Designing a minibinder for a helical YtxH protein surface

A binder for the YtxH domain-containing protein of Methylobacterium faces two kinds of chemistry at once. The site is built from helices rich in leucine, isoleucine and valine, which favor burial, interspersed with acidic residues, which favor water.

Target sequence: MNQNNEPPLDELTRLHAKTVAIGIVLGALIGRLAEESPEIREDVQQDVARILATMPAESPSEELVTAEVKRAAQILTSVSNA

The starting design is a 74-residue minibinder that lays two helices against this surface: SRNLTKKERKEEKRQAALALLRILLAGLQAIMRAYARIFNAAPNGSEIQRKIRAYAKEAQFLIDLIQFLIKYLE

Folding the sequences together gives this model.
């Protein structure tokens, strides 16, 4: 009944929080899959690298988002910063 | 029965993972549709549009990874 009254920035924040939550669940799932089939870790890392290569930062705001995605990808694949 | 063979347990876990991945994919696709709606309603060049461009890249990354995993496990 009051769905049309939510400010757009609040709705956007809520949607982004859901995206982050899905990323956390996905990371946990990838970890479980890698325990069962260790070869999946390298294949996931290669696919993540491919996806990240299509996301060049062209502005400061895009740079921040790209860094956030890269950090999330490292968590999802259990890749260390070394 | 709780005495599933190792292969049966692995298959059960594979199917559970696929089911979860499909739920997550549907959730992200719904989020992407909501992003498009808010983007189209917002003023051109607005801060809202800039945030959506960034957030949509994030969601699309997860969509692409989930689709890879579904193909991997099918």
């Amino acid at each position: 009944m009051n769905q049309n009254n939510e400010p757009p920035l609040d709705e956007l924040t809520r949607l982004h929080a859901k995206t982050v939550a899905i990323g956390i669940v996905l990371g946990a799932l990838i970890g479980r899959l890698a325990e069962e089939s260790p070869e999946i870790r390298e294949d996931v890392q290669q696919d993540v690298a491919r996806i990240l290569a299509t996301m060049p930062a062209e502005s400061p705001s895009e740079e921040l988002v790209t860094a956030e995605v890269k950090r999330a990808a490292q968590i999802l694949t259990s890749v260390s910063n070394a | 029965s709780r005495n599933l063979t190792k292969k049966e347990r692995k298959e059960e876990k594979r199917q559970a993972a696929l089911a979860l991945l499909r739920i997550l994919l549907a959730g992200l696709q719904a989020i992407m549709r909501a992003y498009a709606r808010i983007f189209n309603a917002a003023p051109n060049g607005s801060e809202i549009q800039r945030k959506i461009r960034a957030y949509a890249k994030e969601a699309q990354f997860l969509i692409d990874l989930i689709q890879f995993l579904i193909k991997y496990l099918e």

All structures and binding effects here come from computation, not from experiment. Each variant is built on, and compared with, the best design so far, called the template. Replacements always refer to the binder.

What happens with R37S and F68I? Arg37 forms a salt bridge with target Glu11, and Phe68 lies against target Asp43, Val44 and Asp47. The variant ranks lower. Ser37 has no stable partner and Ile68 keeps only Asp47, so either loss could be responsible.

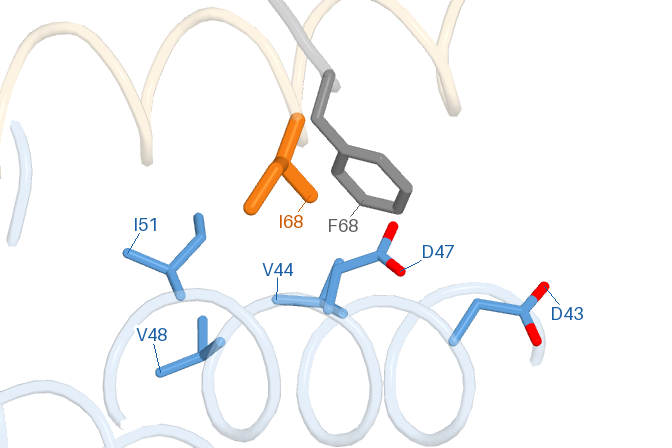
F68I, with the old side chain in gray, the new one in orange, and target residues including Asp43, Val44 and Asp47 in blue. The close-ups each come from a single predicted structure, whose polar contacts are dashed; only those that persist from model to model count as bonds in the text.

How do K57A and Y72R fare? Lys57 pairs with target Glu62, while Tyr72 touches target Ile40 and hydrogen-bonds to Asp43. Predicted binding is far stronger, and both replacements enter the template. Ala57 only grazes target Val65 and Val69, Arg72 forms salt bridges with target Glu39 and Asp43, and binder Glu58 and Phe61 now reach target Ala72. A small residue at 57 may let the helix settle closer, though this variant cannot separate the two changes.

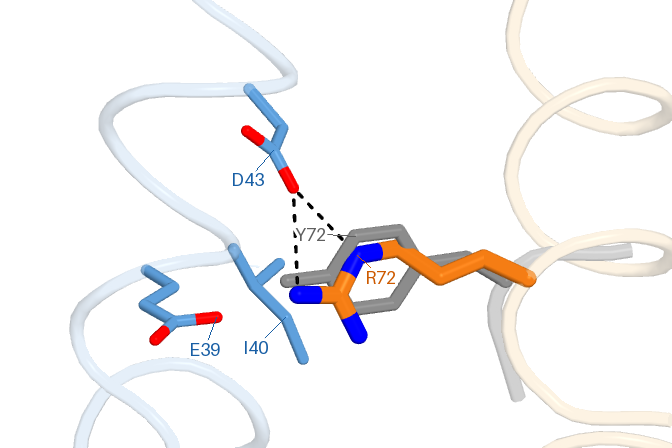
Y72R beside target Glu39, Ile40 and Asp43.

What about A54S with A57V? Ala54 rests on target Val65 and Glu68, and Ala57 skims target Val65 and Val69. This pair comes out far behind. Ser54 makes no lasting contact, Val57 presses on Val65, and binder Glu58 and Phe61 lose target Ala72. The branched valine may be holding the helices apart.

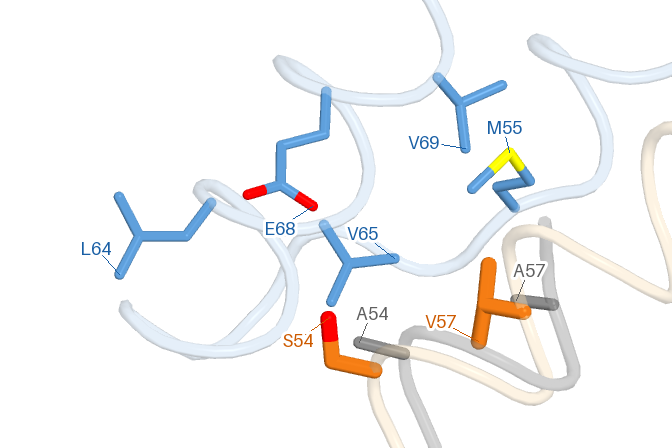
A57V and A54S near target Val65, Glu68 and Val69.

What do the aromatic replacements L65F and L73Y bring? Leu65 touches target Leu26, Val44 and Leu76, and Leu73 touches target Leu33. The result is a poorer predicted binder. Tyr73 keeps Leu33, while Phe65 adds target Ile30, Asp47 and Val48. Some contacts elsewhere on the helix disappear, suggesting that the added bulk disturbs the fit.

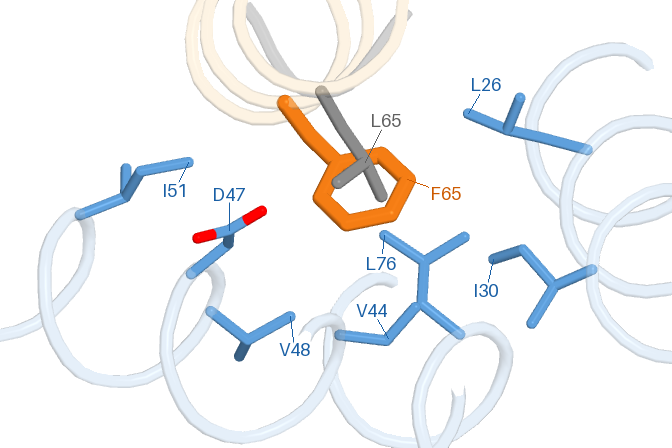
L65F among target Leu26, Ile30, Val44, Val48 and Leu76.

Do K51R and L69Q change the prediction? Lys51 lies against target Leu9 and Leu12, and Leu69 against target Ile30. The ranking hardly moves, so the template stays. Arg51 keeps Leu12, and Gln69 hydrogen-bonds to target Asp47, perhaps offsetting the lost nonpolar contact.

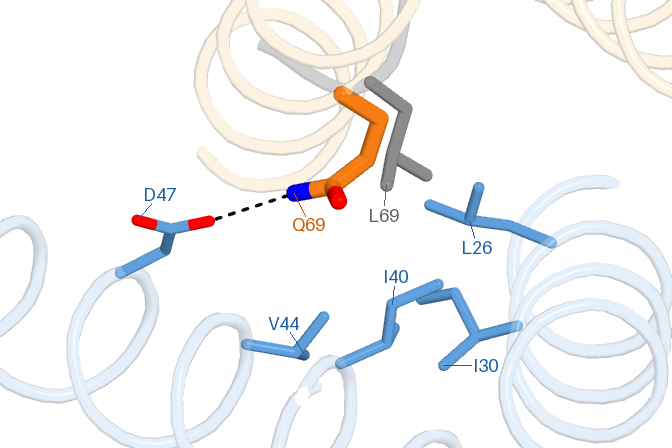
L69Q near target Ile30 and Asp47.

How does the first helix respond to A17P and L20R? Ala17 brushes target Leu29 and Leu33, and Leu20 rests on that same Leu29. Predicted binding is about the same. Pro17 meets Leu33, and Arg20 retains Leu29 while nearing the like charge of target Arg32. Arginine's long carbon stem may stand in for leucine.

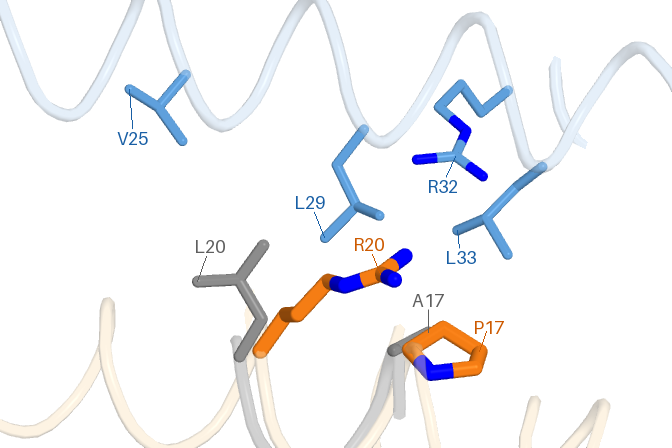
L20R and A17P beside target Leu29, Arg32 and Leu33.

What follows from K10R and L24H? Lys10 just reaches target Glu36, while Leu24 spans target Ile22, Val25 and Leu26. The variant ranks about level with the template. Arg10 remains marginal and His24 keeps only Ile22. The contacts do not explain why that loss is tolerated.

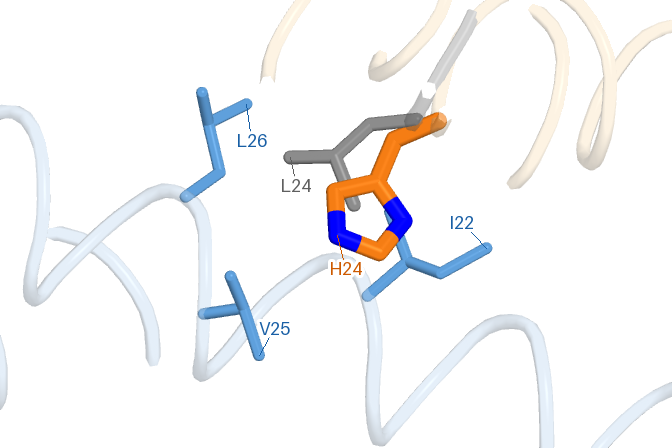
L24H facing target Ile22, Val25 and Leu26.

Where do I52V and A54S leave the design? Ile52 touches target Leu12, and Ala54 touches target Val65 and Glu68. The prediction is essentially unchanged. Val52 holds Leu12, and Ser54 grazes Val65. Since serine is tolerated here, A57V becomes the likelier cause of the earlier large drop.

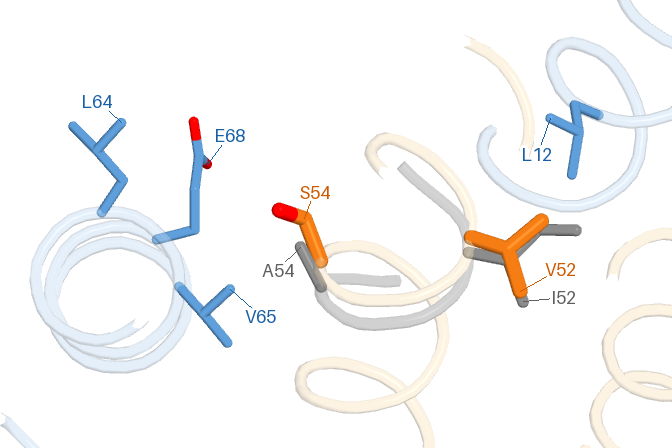
A54S and I52V with target Leu12, Val65 and Glu68.

What is the effect of A54E with F68P? Ala54 sits against target Val65 and Glu68, and Phe68 now rests on target Asp43. This variant comes out ahead in the prediction and becomes the template. Glu54 extends across target Leu64, Val65 and Glu68, while Pro68 scarcely reaches target Asp47. The wider packing at 54 may outweigh repulsion from Glu68. Proline, which tends to bend helices, could also contribute, since binder Leu65 trades target Leu26 and Val44 for Asp47 and Val48.

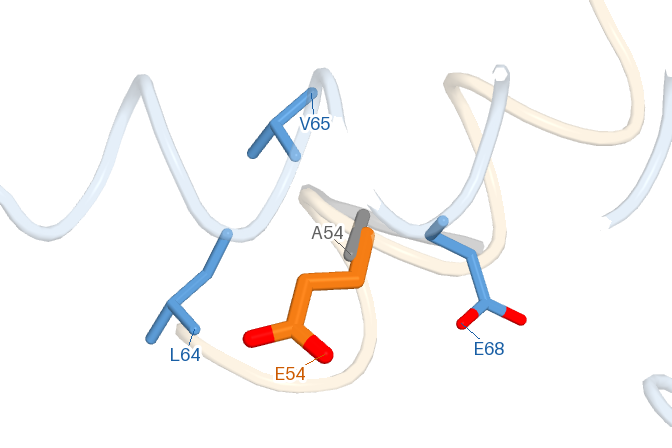
A54E against target Leu64, Val65 and Glu68.

How do K13F and A17Q compare? Lys13 forms a salt bridge with target Glu36, and Ala17 lightly touches target Leu29 and Leu33. Predicted binding holds steady. Phe13 lies along target Arg32 and Glu36, and Gln17 meets both leucines, so new packing may compensate for the lost charge pair.

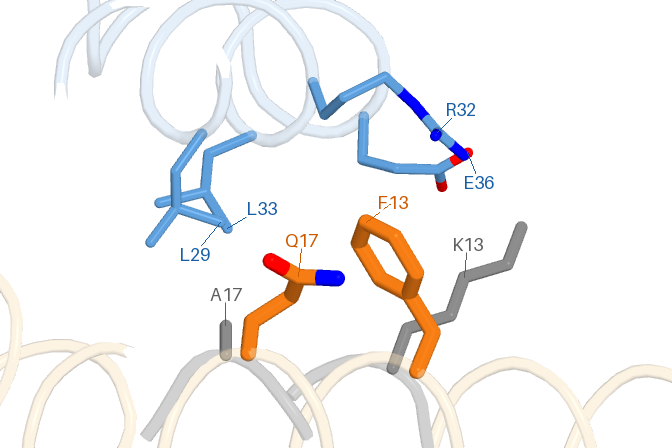
K13F and A17Q near target Leu29, Arg32, Leu33 and Glu36.

Do L20T and D64K make a difference? Leu20 contacts target Leu29, and Asp64 only skims target Ile51. The variant ranks much as the template does. Thr20 keeps Leu29 and Lys64 leans on Ile51, suggesting that both positions accept varied chemistry.

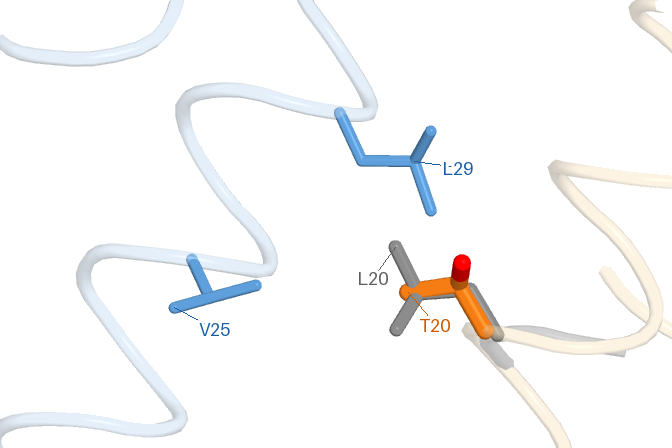
L20T beside target Val25 and Leu29.

What comes of I38M and R72Q? Ile38 touches target Glu11, and Arg72 pairs with target Asp43. There is little change in predicted binding. Met38 adds target Pro8 and Leu12, while Gln72 merely brushes target Glu39, Ile40 and Asp43. Either the salt bridge contributes little or methionine makes up for it.

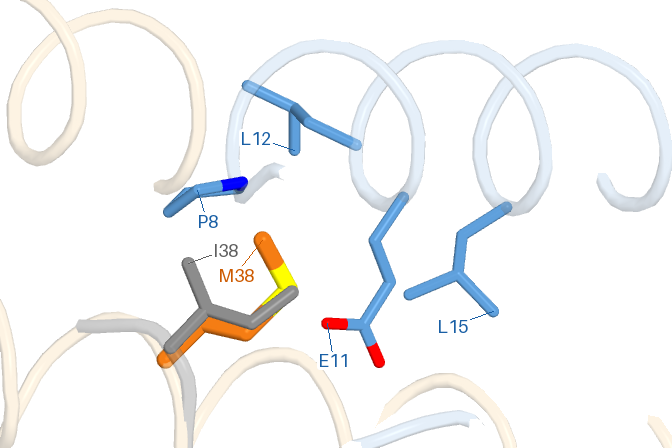
I38M near target Pro8, Glu11 and Leu12.

How does I52L fare alongside L65F? Ile52 contacts target Leu12, and Leu65 sits among target Asp47, Val48 and Leu76. Predicted binding is weaker. Leu52 keeps its partner, while Phe65 adds target Leu26, Ile30 and Val44. Binder Leu69 loses Ile30, hinting that the ring crowds its neighbors.

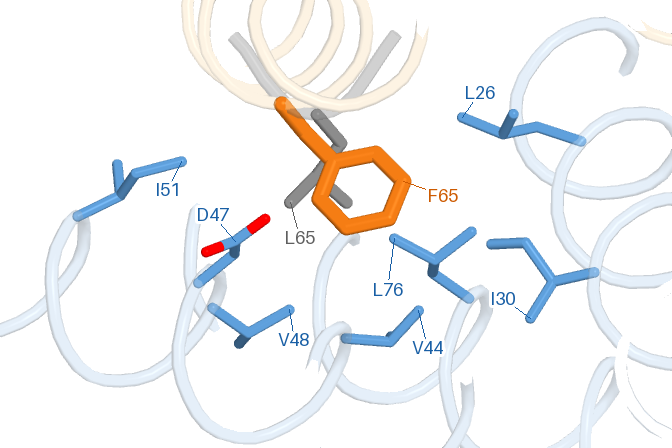
L65F surrounded by target Leu26, Ile30, Val44, Asp47 and Val48.

And L65F together with L69G? Leu65 again starts on target Asp47, Val48 and Leu76, with Leu69 on target Ile30. This variant also ranks lower. Phe65 makes the same broad contacts, Gly69 has no stable partner, and binder Glu58 loses target Ala72. Glycine may loosen the helix, but phenylalanine is the common suspect across three different pairings.

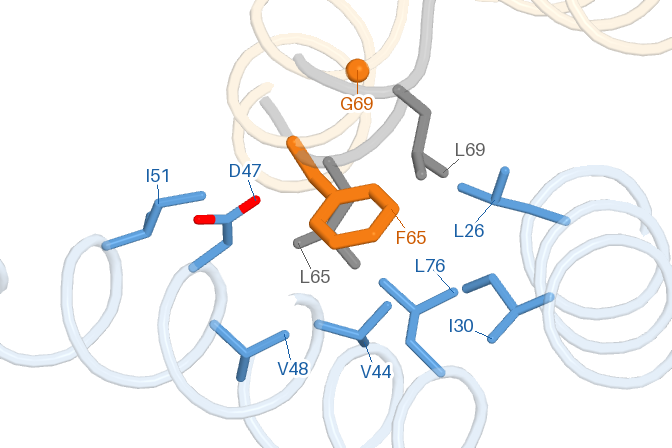
L65F and L69G with target Leu26, Ile30, Val44 and Val48.

What do E54Q and L69I do? Glu54 touches target Leu64, Val65 and the similarly charged Glu68, while Leu69 touches target Ile30. The two designs come out about even. Gln54 keeps the same partners without the repulsion, and Ile69 adds target Val44. Charge at 54 therefore seems to matter little.

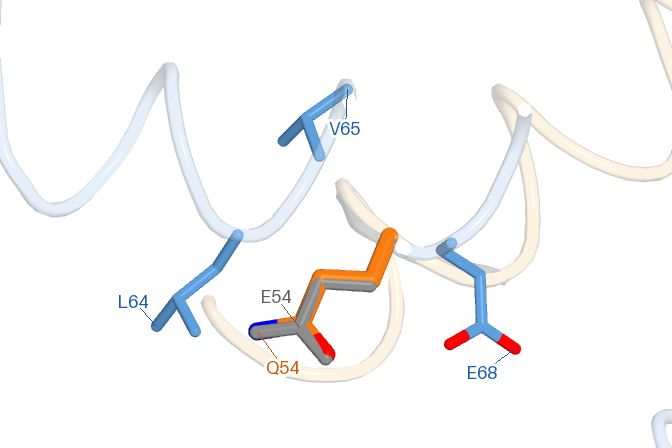
E54Q against target Leu64, Val65 and Glu68.

What if I66V accompanies the charge reversal R72E? Ile66 rests on target Leu26, and Arg72 bridges to target Asp43. Predicted binding stays about where it was. Val66 retains Leu26, and Glu72 puts a negative charge near Asp43. This tolerance suggests that the salt bridge is dispensable.

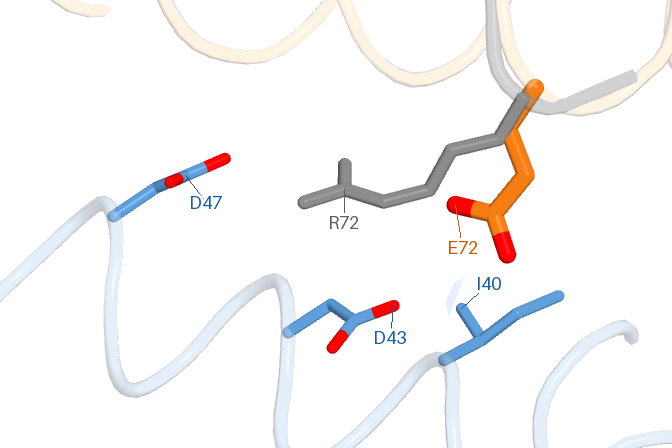
R72E near target Ile40, Asp43 and Asp47.

How does the design take Y35A and F61L? Tyr35 covers target Leu12 and Leu15, and Phe61 nestles among target Val48, Ile51, Val69, Ala72 and Ala73. The variant is a far poorer predicted binder. Ala35 hardly reaches Leu15, and Leu61 loses Val48 and Ala72. Both replacements probably leave nonpolar surface uncovered, and their shares cannot be separated.

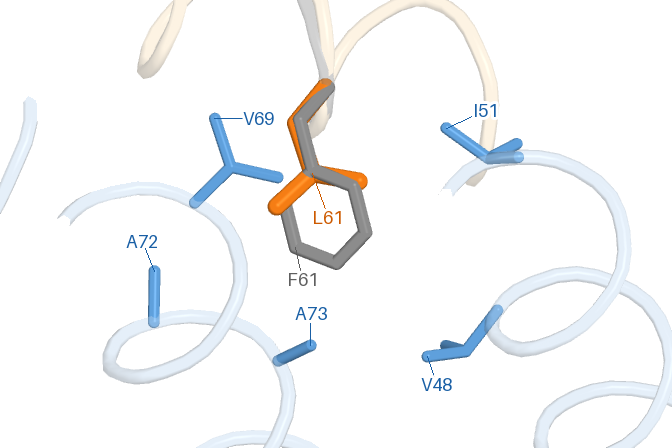
F61L among target Val48, Ile51, Val69, Ala72 and Ala73.

Do L28I and R72Y shift the balance? Leu28 touches target Ile22, and Arg72 pairs with target Asp43. The ranking is nearly unchanged. Ile28 adds target Thr19, while Tyr72 hydrogen-bonds to target Glu39 and touches Ile40. Restoring tyrosine at no evident cost points to K57A as the likelier source of the early gain.

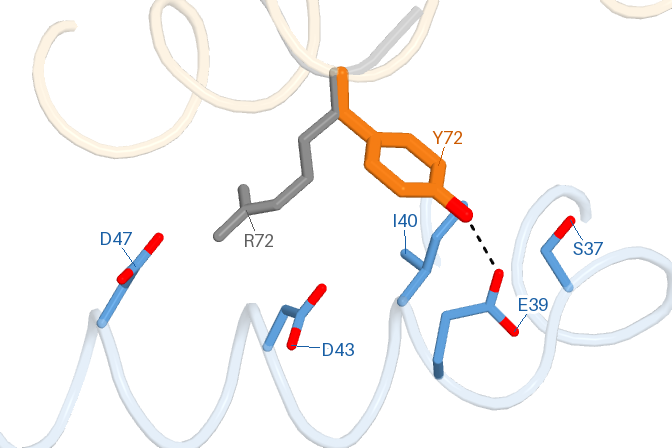
R72Y beside target Glu39, Ile40 and Asp43.

What happens with Y35F and F61E? Tyr35 lies on target Leu12 and Leu15, and Phe61 contacts target Val48, Ile51, Val69, Ala72 and Ala73. Predicted binding is far weaker. Phe35 keeps both leucines, but Glu61 finds no lasting contact and the binder shifts position. The likely cause is the cost of putting a charge into a nonpolar pocket.

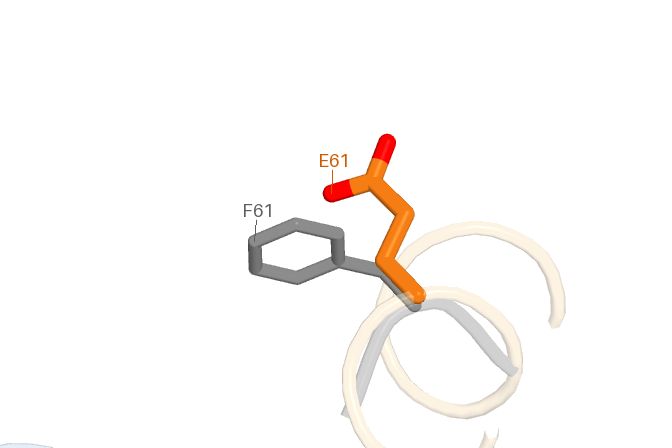
F61E, with the old binder superimposed on the new pose.

The best design overall carries A54E, K57A, F68P and Y72R. It ranks far higher than the starting design, and its interface is predicted with confidence.

Final sequence: SRNLTKKERKEEKRQAALALLRILLAGLQAIMRAYARIFNAAPNGSEIQRKIREYAAEAQFLIDLIQPLIKRLE

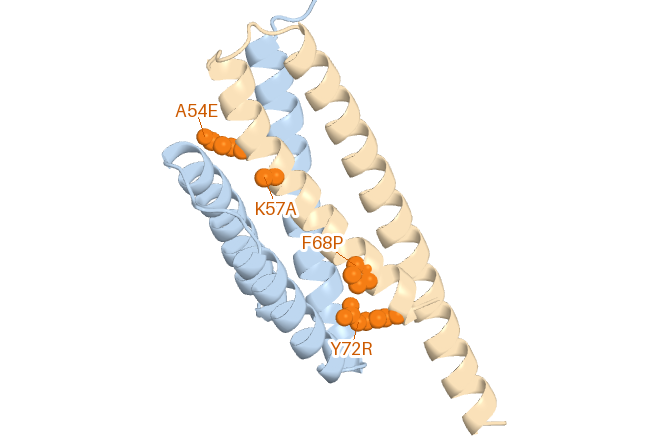
The final complex, with the target in pale blue, the binder in pale orange, and side chains that differ from the start as orange spheres.

The predictions favor a nonpolar binder face anchored by Phe61 in the pocket around target Val48, Ile51 and Val69. Binder Tyr35 covers target Leu12 and Leu15, although its contribution is never tested apart from position 61. Binder Ile31, Tyr55 and Leu62 extend the interface and Glu58 hydrogen-bonds to target His16, but none of these is varied.

Near the anchor, fit appears to matter more than added contact. The favored binder has a small alanine at 57, leucine at 65, and glutamate or glutamine at 54, combined with proline at 68. Positions 13, 17, 20, 64 and 72 accept quite different side chains, and the salt bridges at 13 and 72 appear optional. The choices to avoid, as far as paired replacements can show, are valine at 57, phenylalanine at 65, and a smaller or charged residue in place of Phe61.